# Antibody changes at the surface of an NlpC/P60 protein

The target is an NlpC/P60 domain-containing protein from the Parcubacteria group. Its binding site is mostly loops, with a largely acidic stretch flanked by aromatic and basic side chains. The binder is an antibody Fv. All structures and binding outcomes here come from a computer model, not from measurement.

Target sequence: MNKNKKIKKILGVAESFIGKPYKYGAYLGNQNNYKEFDCSSLIQSIYEKIGVNLPGSSVLQATKGREVKNIKNLKPGDLIFFEGTKGHYWHKKFKGKKIYIGHVALYVGDGKIIDAEEDRGDVNKLELKSLIARKFYNIVLIKRIL

Starting antibody: VH: DVQLQESGPSLVKPSQTLSLTCSVTGDSITSRAWSWIRKFPGNRLEYMGYVRRRGETFYNPSLKSRISITRDTSKNQYYLDLNSVTTEDTATYYCANTGLRYWGQGTLVTVSA VL: DIVLTQSPATLSVTPGNSVSLSCRASQSVEKFLHWYQQKSHESPRLLIKYTTQLLSGIPSRFSGSGSGTDFTLSINSVETEDFGMYFCQQSLLSPRTFGGGTKLEIK

Predicted structure:
């Protein structure tokens, strides 16, 4: 499957998960019949459908792929990582600053993301601007897997 | 399957604190965010507030000085405390997850002298 | 606070006929508008999320439409089990708010 077909598949799979409930610690979707997700297991389950096995936490997912340095260069399929309040941080990337990765979302184009999100309680598609306007959602890293 | 059950007194006197328990089965309460909603006589619903899985709380500003939502993770329960109640707090109280997908059965609390 | 105004307050219908229930928001809630059914002595039941997304297990005769400030819940060929209260709810702006409800009753 070429890169463009893989990206289209990722977007279609992500759309199919809209409305599924949020549950922290939800297992990889095929193990629970894709009934529930947390932020990182959603990403795992989407990429698994194209044969890419990503790790089970957002912190470890942030170590994969190539960095996209400028938000203007976002492309569908990119992973956007957000600062959390506790957890692991990528200190080498951030020159020793204490930055916790607490959330990950899939960029789906046109300024929109799909994520599994705790306050909302489900998987949905929304404007990236709306997410970053919320308390706790500062972008700290963007990664391209494909 | 996630199940929620409200418990607590059905009658509370004015000026007292209304205290309710939500017992959750089928999940750990640390796996989701959990909310309290109430329905007044006359069918008006109010989203009272919620607690995130790590304990942060968010309250409806109309209730902010009176409301407290707390948890006991060892009992898999979360709680509503509403201080200084009046007869206007008479309502059916529901616990639910923040997505309002899973609801308790509701418990009627009457505030009366 | 975002006020959601539901109309009509009461809607009488003969089973087999179709109905539309209105929900209007005091300012745009984009697509962050949800619909619930509540029958007597039951808790609310989520029917539709995000304007149009029908929940698993909800009959296909239910559908939602709209955006911004004007939203509609449609029920094609109402069945006797559909009678009860219907509420809209917005989740874009804090605090989250509900409409006043529409009672769907048998004519």
């Amino acid at each position: 499957m070429n890169k463009n077909k893989k990206i289209k598949k990722i977007l279609g799979v992500a759309e199919s998960f809209i409305g599924k409930p949020y549950k922290y610690g939800a297992y990889l979707g095929n193990q629970n019949n894709y009934k529930e997700f947390d932020c990182s297991s959603l990403i795992q389950s989407i990429y698994e459908k194209i044969g890419v096995n990503l790790p089970g936490s957002s912190v470890l997912q942030a170590t994969k792929g190539r960095e996209v340095k400028n938000i203007k260069n976002l492309k569908p399929g990119d992973l956007i990582f957000f600062e959390g309040t506790k957890g692991h941080y990528w200190h080498k990337k951030f020159k020793g600053k204490k930055i916790y990765i607490g959330h990950v979302a899939l960029y789906v184009g046109d300024g929109k993301i799909i994520d599994a999100e705790e306050d909302r309680g489900d998987v949905n598609k929304l404007e990236l601007k709306s997410l970053i306007a919320r308390k706790f959602y500062n972008i700290v890293l963007i990664k391209r897997i494909l | 399957d996630v199940q929620l059950q409200e418990s607590g007194p059905s009658l509370v006197k004015p000026s007292q604190t209304l205290s309710l328990t939500c017992s959750v089965t089928g999940d750990s309460i640390t796996s989701r965010a959990w909310s309290w909603i109430r329905k007044f006589p006359g069918n008006r619903l109010e989203y009272m507030g919620y607690v995130r899985r790590r304990g942060e709380t968010f309250y409806n500003p109309s209730l902010k000085s009176r409301i407290s939502i707390t948890r006991d993770t060892s009992k898999n329960q979360y709680y509503l405390d509403l201080n200084s109640v009046t007869t206007e707090d008479t309502a059916t109280y529901y616990c639910a997850n923040t997505g309002l997908r899973y609801w308790g059965q509701g418990t009627l609390v009457t505030v009366s002298a | 606070d975002i006020v959601l105004t539901q109309s009509p307050a009461t809607l009488s219908v003969t089973p087999g006929n179709s109905v539309s229930l209105s929900c209007r928001a005091s300012q745009s809630v984009e697509k962050f508008l949800h619909w619930y059914q509540q029958k007597s002595h039951e808790s609310p039941r989520l029917l539709i999320k995000y304007t149009t997304q029908l929940l698993s297990g909800i009959p296909s005769r239910f559908s939602g439409s709209g955006s911004g400030t004007d939203f509609t819940l449609s029920i094609n060929s109402v069945e006797t089990e559909d009678f009860g209260m219907y509420f809209c709810q917005q989740s874009l702006l804090s605090p989250r708010t509900f409409g006043g409800g529409t009672k769907l009753e048998i004519k």

Residues are numbered sequentially along each chain, not by an antibody scheme. Each variant is built from and compared with the incumbent, the best design so far.

## Heavy-chain R52Q and light-chain Y50I

Heavy-chain R52Q with light-chain Y50I reduces predicted binding. In CDR-H2, arginine forms salt bridges with target E118 and D119, whereas neutral glutamine only rests against E118 and hydrogen-bonds to D119. In CDR-L2, isoleucine loses tyrosine's hydrogen bonds to target R120 and D122. Either loss could be responsible, and the starting design remains the incumbent.

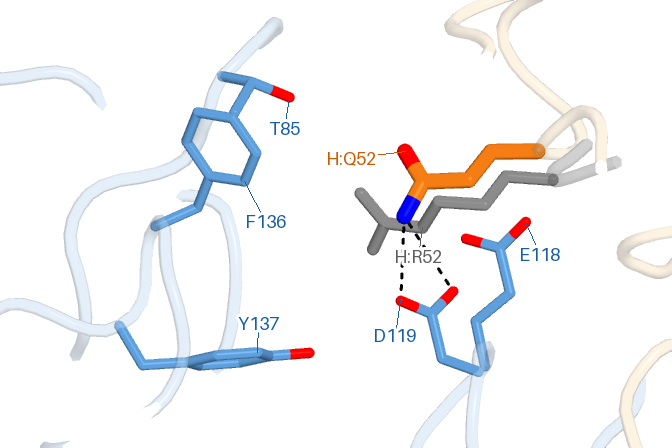
Heavy-chain R52Q near target E118, D119 and F136, with the old side chain gray, the new one orange and target residues blue. The close-ups each come from a single predicted structure, whose polar contacts are dashed; the discussion ignores those that don't recur across predictions.

## Heavy-chain T98K

With heavy-chain T98K, predicted affinity is lower. This CDR-H3 threonine hydrogen-bonds to the backbone of target E118 and D119, while lysine only leans on D119. Despite the acidic surroundings, lysine may be too long to fit so near the target backbone.

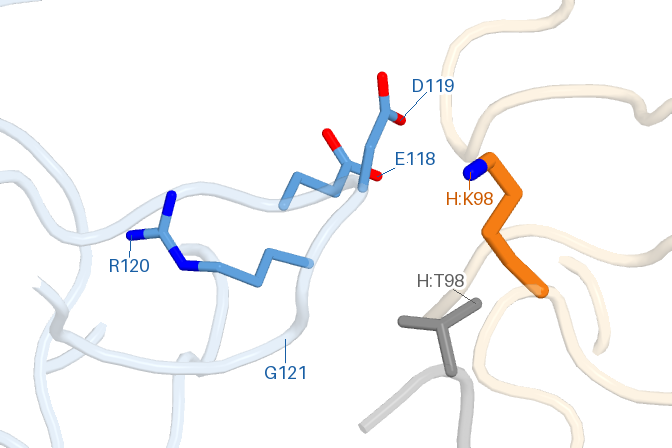
Heavy-chain T98K beside target E118, D119, R120 and G121.

## Heavy-chain A33S and R54D

Heavy-chain A33S and R54D together leave predicted binding about unchanged. Serine adds a hydrogen bond to target E118 and aspartate adds one to target T85, but packing against target F136 and R120 is lost elsewhere. The gains and losses may cancel, and neither change is kept.

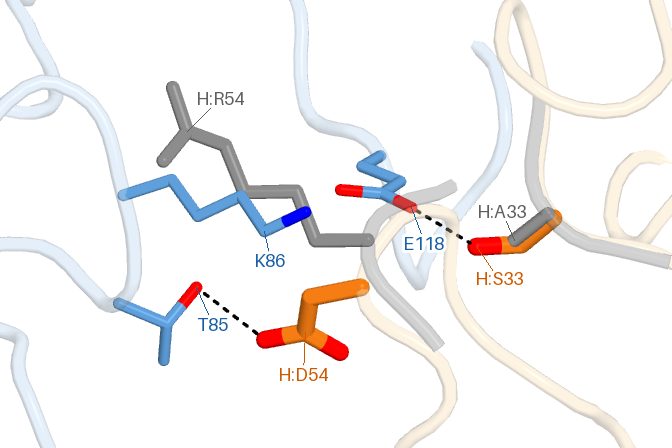
Heavy-chain R54D and A33S with target T85, K86 and E118.

## Heavy-chain F58W and N97R, light-chain Y50P

The variant combining heavy-chain F58W and N97R with light-chain Y50P scores about level with the incumbent. Tryptophan gives up phenylalanine's contact with target F136, arginine only grazes target P21, and proline loses tyrosine's hydrogen bonds. New bonds to the backbone of target K135 and E127 may compensate.

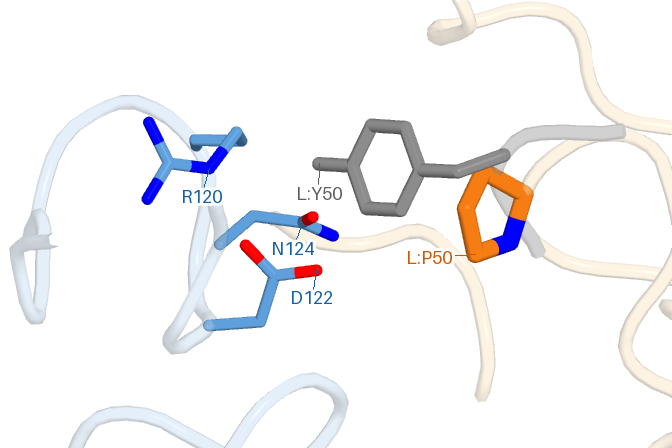
Light-chain Y50P near target R120, D122 and N124.

## Light-chain R96K

Light-chain R96K makes little difference to predicted affinity. Both residues donate a hydrogen bond from CDR-L3 to the backbone of target D119, so lysine appears able to do the same job. The incumbent keeps arginine.

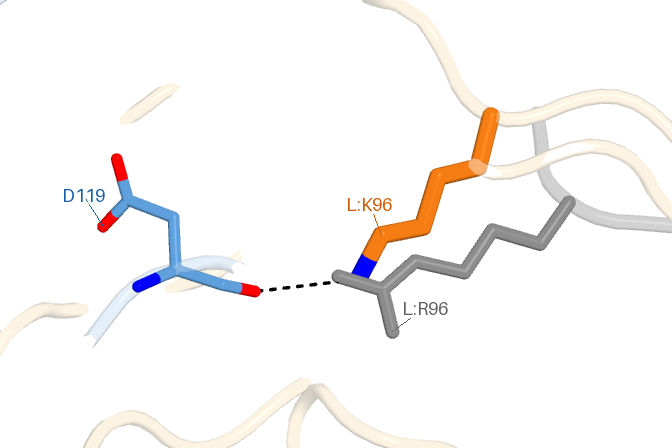
Light-chain R96K beside target D119.

## Light-chain Y50F

Predicted binding is essentially unchanged by light-chain Y50F. Removing the hydroxyl removes the hydrogen bonds to target R120 and D122, while the ring still lies against target N124. Those bonds seem dispensable, perhaps because light-chain Q53 and E30 gain others to target N124 and S130. Tyrosine stays.

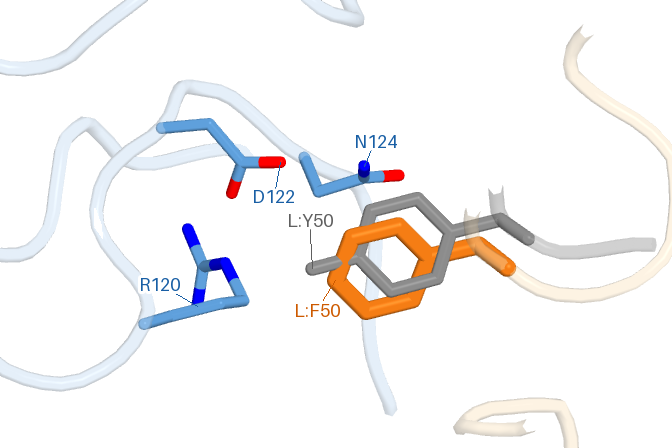
Light-chain Y50F with target R120, D122 and N124.

## Light-chain S94D

Light-chain S94D greatly improves predicted binding and gives a new incumbent. Neither residue makes a steady target contact from this CDR-L3 position, so direct contacts do not explain the gain. Elsewhere, the antibody gains contacts with target L126, K135 and F136 and loses some with K23. Longer-range attraction between aspartate and the basic target R134 and K135 is one possible cause.

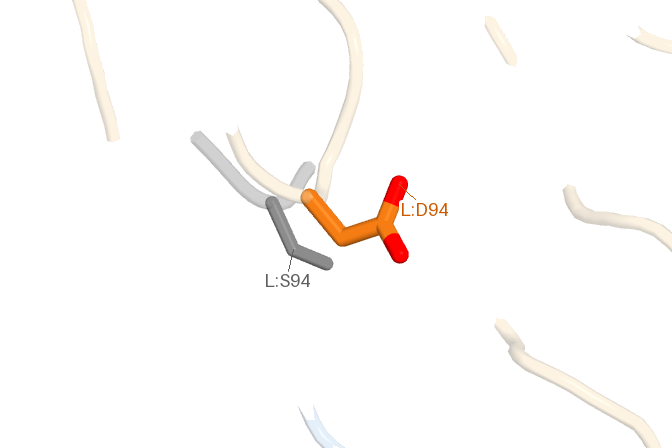
Light-chain S94D, with the old binder laid onto the new pose and no target residue close enough to draw.

## Heavy-chain S31T and R53H

Adding heavy-chain S31T and R53H makes predicted affinity higher, and both are carried forward. In CDR-H1, serine only brushes the target, whereas threonine rests on target K23 and shares a backbone hydrogen bond with Y24. Histidine retains arginine's packing against target Y24 and E118, replacing the E118 salt bridge with a hydrogen bond. Heavy-chain R32 and A33 also regain contacts, suggesting a better-seated CDR-H1, though neither change can be credited alone.

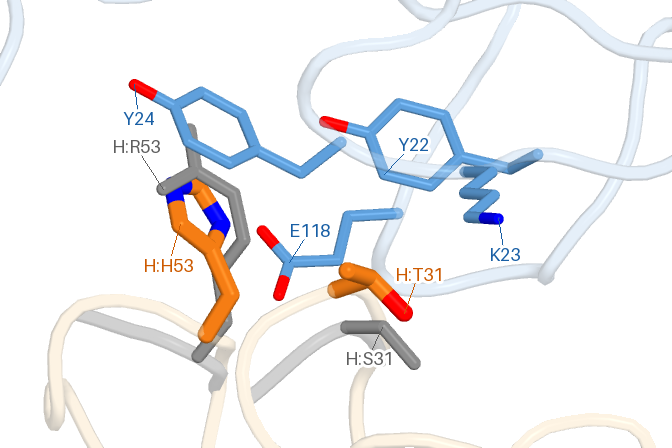
Heavy-chain R53H and S31T with target Y22, K23, Y24 and E118.

## Heavy-chain T98A and light-chain R96K

Pairing heavy-chain T98A with light-chain R96K leaves predicted binding much the same, and neither is kept. Both positions lose their hydrogen bonds to the backbone of target D119. This tolerance suggests that heavy-chain T98K suffers more from lysine's bulk or charge than from missing bonds.

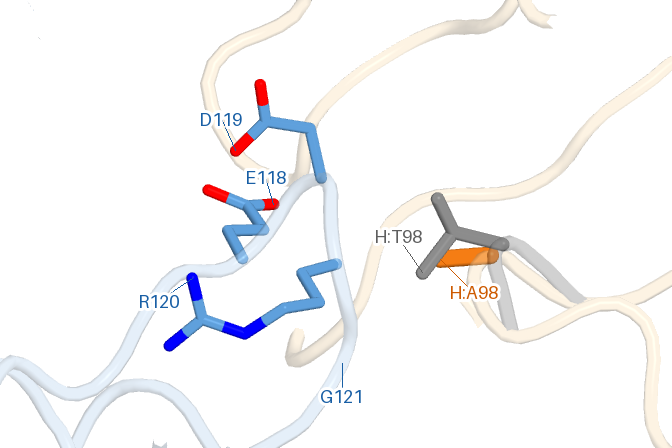
Heavy-chain T98A near target E118, D119, R120 and G121.

## Heavy-chain R52K and T98S, light-chain F32L

With heavy-chain R52K and T98S plus light-chain F32L, predicted affinity is far lower. The pose shifts, and lysine loses arginine's salt bridges to target E118 and D119 despite having the same charge. Serine loses hold of target D119, and leucine in CDR-L1 lacks phenylalanine's packing against target R120 and L126. Arginine's broad guanidinium group may be better at spanning neighbouring acids, but any of these conservative-looking changes could contribute.

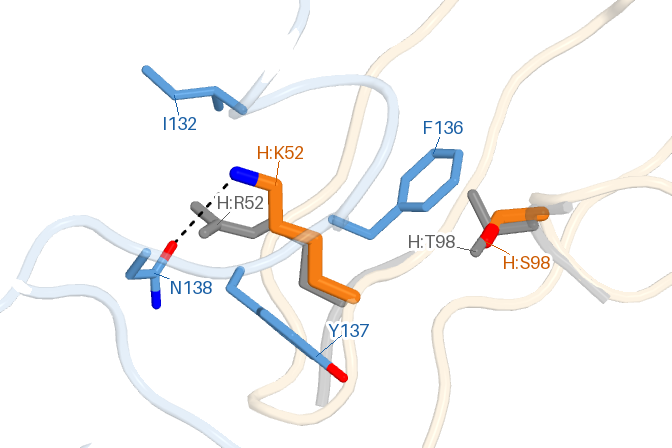
Heavy-chain R52K and T98S, with the old binder laid onto the new pose and target I132, F136, Y137 and N138 drawn.

## Heavy-chain H53L and G99D, light-chain D94Q

Heavy-chain H53L and G99D with light-chain D94Q give a variant that scores below the incumbent. Leucine adds packing against target Y22 but loses histidine's side-chain bond to E118. Aspartate, like glycine, scarcely reaches target R120. Glutamine gains contacts with target R134 and K135 while removing a negative charge near them. That lost charge, or the accompanying loss of CDR-H1 contacts, may outweigh the additions.

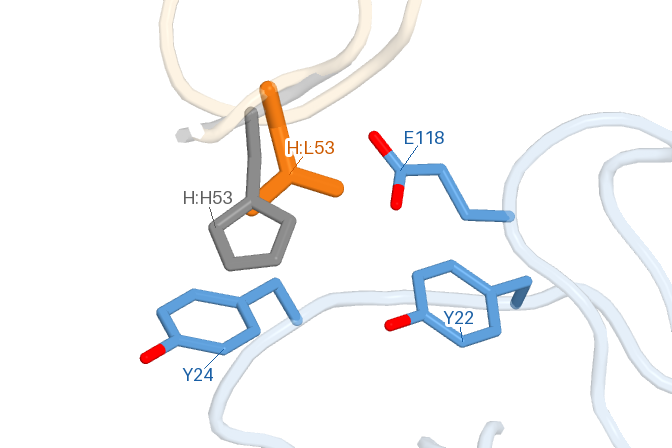
Heavy-chain H53L with target Y22, Y24 and E118.

## Heavy-chain G99D

On its own, heavy-chain G99D leaves predicted affinity about unchanged and is not kept. The CDR-H3 aspartate only skims target R120 and forms no salt bridge. The previous decline therefore more likely involves heavy-chain H53L, light-chain D94Q or both.

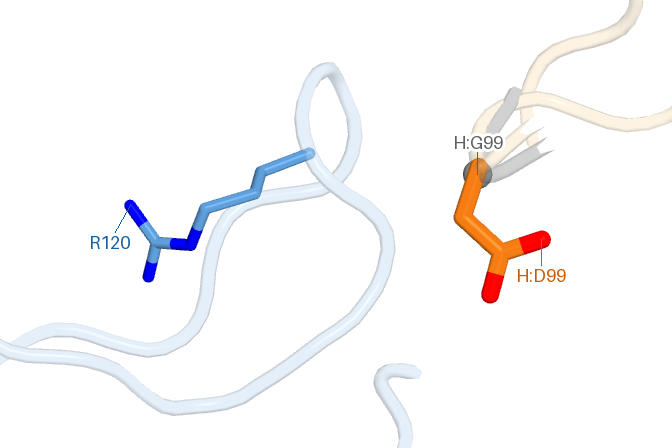
Heavy-chain G99D near target R120.

## Heavy-chain Y50S and T98D, light-chain E30R

Predicted binding is sharply reduced by heavy-chain Y50S and T98D with light-chain E30R. In the incumbent, both heavy-chain residues hydrogen-bond to target D119, and the glutamate bonds to target S130 and the E127 backbone. The variant cannot be placed reliably, so its contacts are unknown. Removing a ring and adding an acid beside target D119 are plausible, unconfirmed causes.

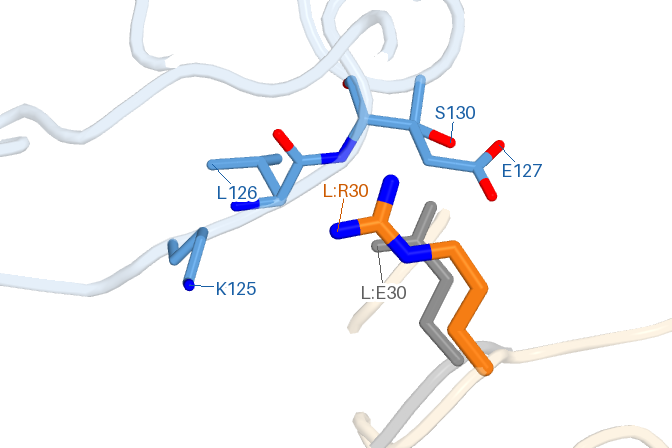
Light-chain E30R near target K125, L126, E127 and S130, with the variant laid onto the earlier design's pose.

## Light-chain L92F

Light-chain L92F scores far below the incumbent. The CDR-L3 phenylalanine keeps leucine's contact with target S130, and its backbone gains a hydrogen bond to target R134. However, heavy-chain R54 and T57 lose backbone bonds to target K86 and K135. The larger ring may disturb the wider fit, although the contacts do not clearly explain so large a drop.

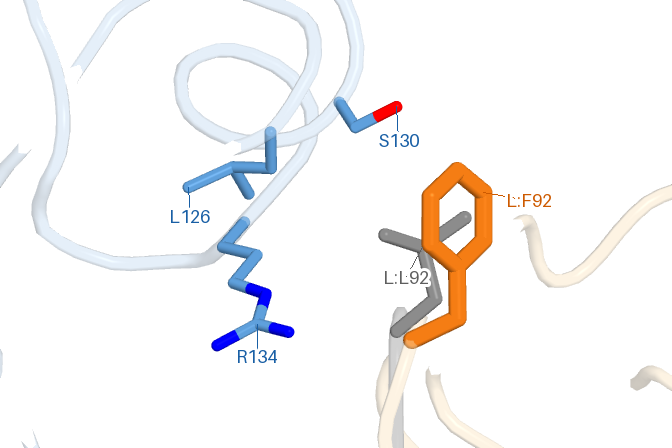
Light-chain L92F with target L126, S130 and R134.

## Light-chain F32Y and Y50W

Light-chain F32Y and Y50W together make predicted affinity much lower. Tyrosine keeps the packing against target R120 and L126, adding contact with N124 and a bond to the K125 backbone. Tryptophan still bonds to target D122 but trades contact with N124 for G19. The local contacts offer no clear explanation, though enlarging both aromatics might crowd this surface.

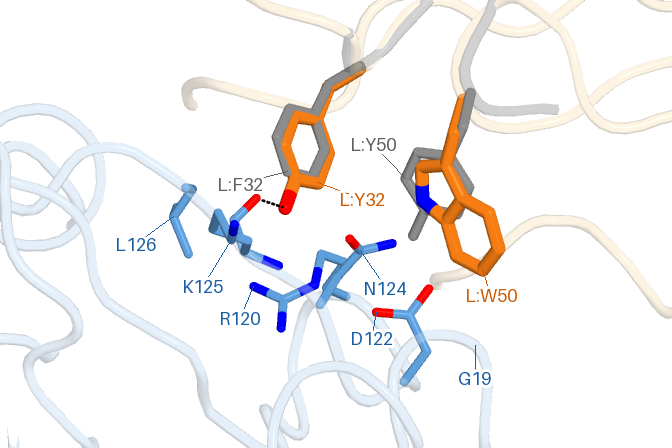
Light-chain F32Y and Y50W with target G19, R120, D122, N124, K125 and L126.

## Heavy-chain T57A

Predicted binding holds steady with heavy-chain T57A. This CDR-H2 residue bonds to target K135 through its own backbone, which alanine also does, so the side chain probably matters little. The incumbent retains threonine.

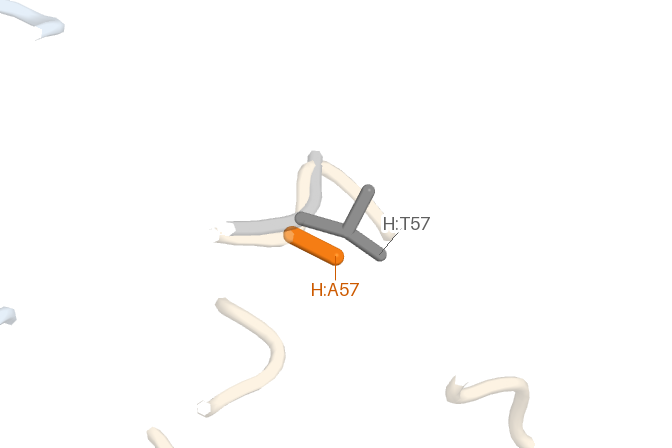
Heavy-chain T57A, with no target residue close enough to draw.

## Heavy-chain Y50H, H53A and G99Q

Heavy-chain Y50H, H53A and G99Q improve predicted binding, and all are kept. Histidine preserves tyrosine's packing and hydrogen bond with target D119. Alanine gives up a side-chain bond to target E118 but retains the backbone bond and the contact with target Y24. Glutamine reaches target G121. Meanwhile, heavy-chain R52 moves a salt bridge from target E118 to E117 and bonds to Y137. The smaller CDR-H2 side chains may permit this rearrangement, but no variant separates the changes.

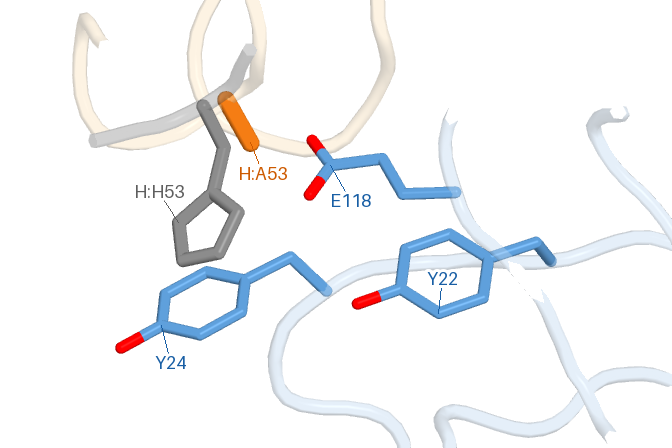
Heavy-chain H53A with target Y22, Y24 and E118.

## What this target wants from a binder

The best design carries heavy-chain S31T, Y50H, R53A and G99Q with light-chain S94D, and its predicted affinity is far higher than the starting antibody's.

Final antibody: VH: DVQLQESGPSLVKPSQTLSLTCSVTGDSITTRAWSWIRKFPGNRLEYMGHVRARGETFYNPSLKSRISITRDTSKNQYYLDLNSVTTEDTATYYCANTQLRYWGQGTLVTVSA VL: DIVLTQSPATLSVTPGNSVSLSCRASQSVEKFLHWYQQKSHESPRLLIKYTTQLLSGIPSRFSGSGSGTDFTLSINSVETEDFGMYFCQQSLLDPRTFGGGTKLEIK

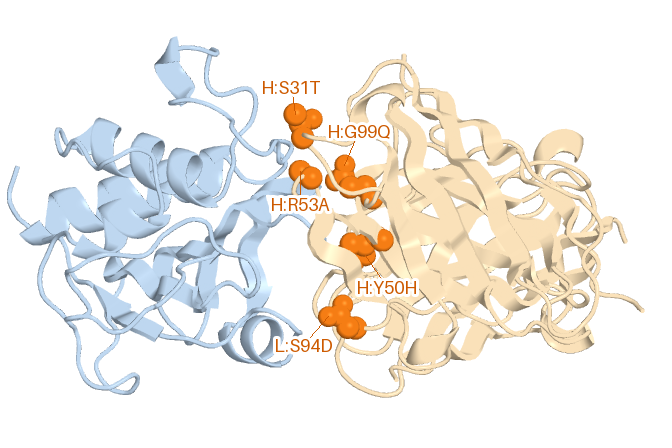
The final complex, with the target pale blue, the binder pale orange and side chains that differ from the start as orange spheres.

The predictions favor a positive charge and hydrogen-bond donors facing target E117 to D119. Heavy-chain R52 supplies the salt bridges, while histidine or tyrosine at heavy-chain position 50 bonds to target D119. Beside them, heavy-chain T31 and R32 hold target Y22 to Y24, and heavy-chain position 53 can be as small as alanine.

On the light chain, the predictions most clearly favor D94, which forms a salt bridge with target R134 in the final complex. They also favor keeping light-chain F32 against target R120 and L126, and light-chain L92 against target S130. There is room for phenylalanine at light-chain position 50, lysine at light-chain position 96 and alanine at heavy-chain position 57.

The clearest changes to avoid are heavy-chain T98K and light-chain L92F, each of which lowers predicted affinity alone. Replacing heavy-chain R52, enlarging light-chain F32 and Y50 together, and combining heavy-chain Y50S and T98D with light-chain E30R are also disfavored, although that evidence comes only from grouped changes.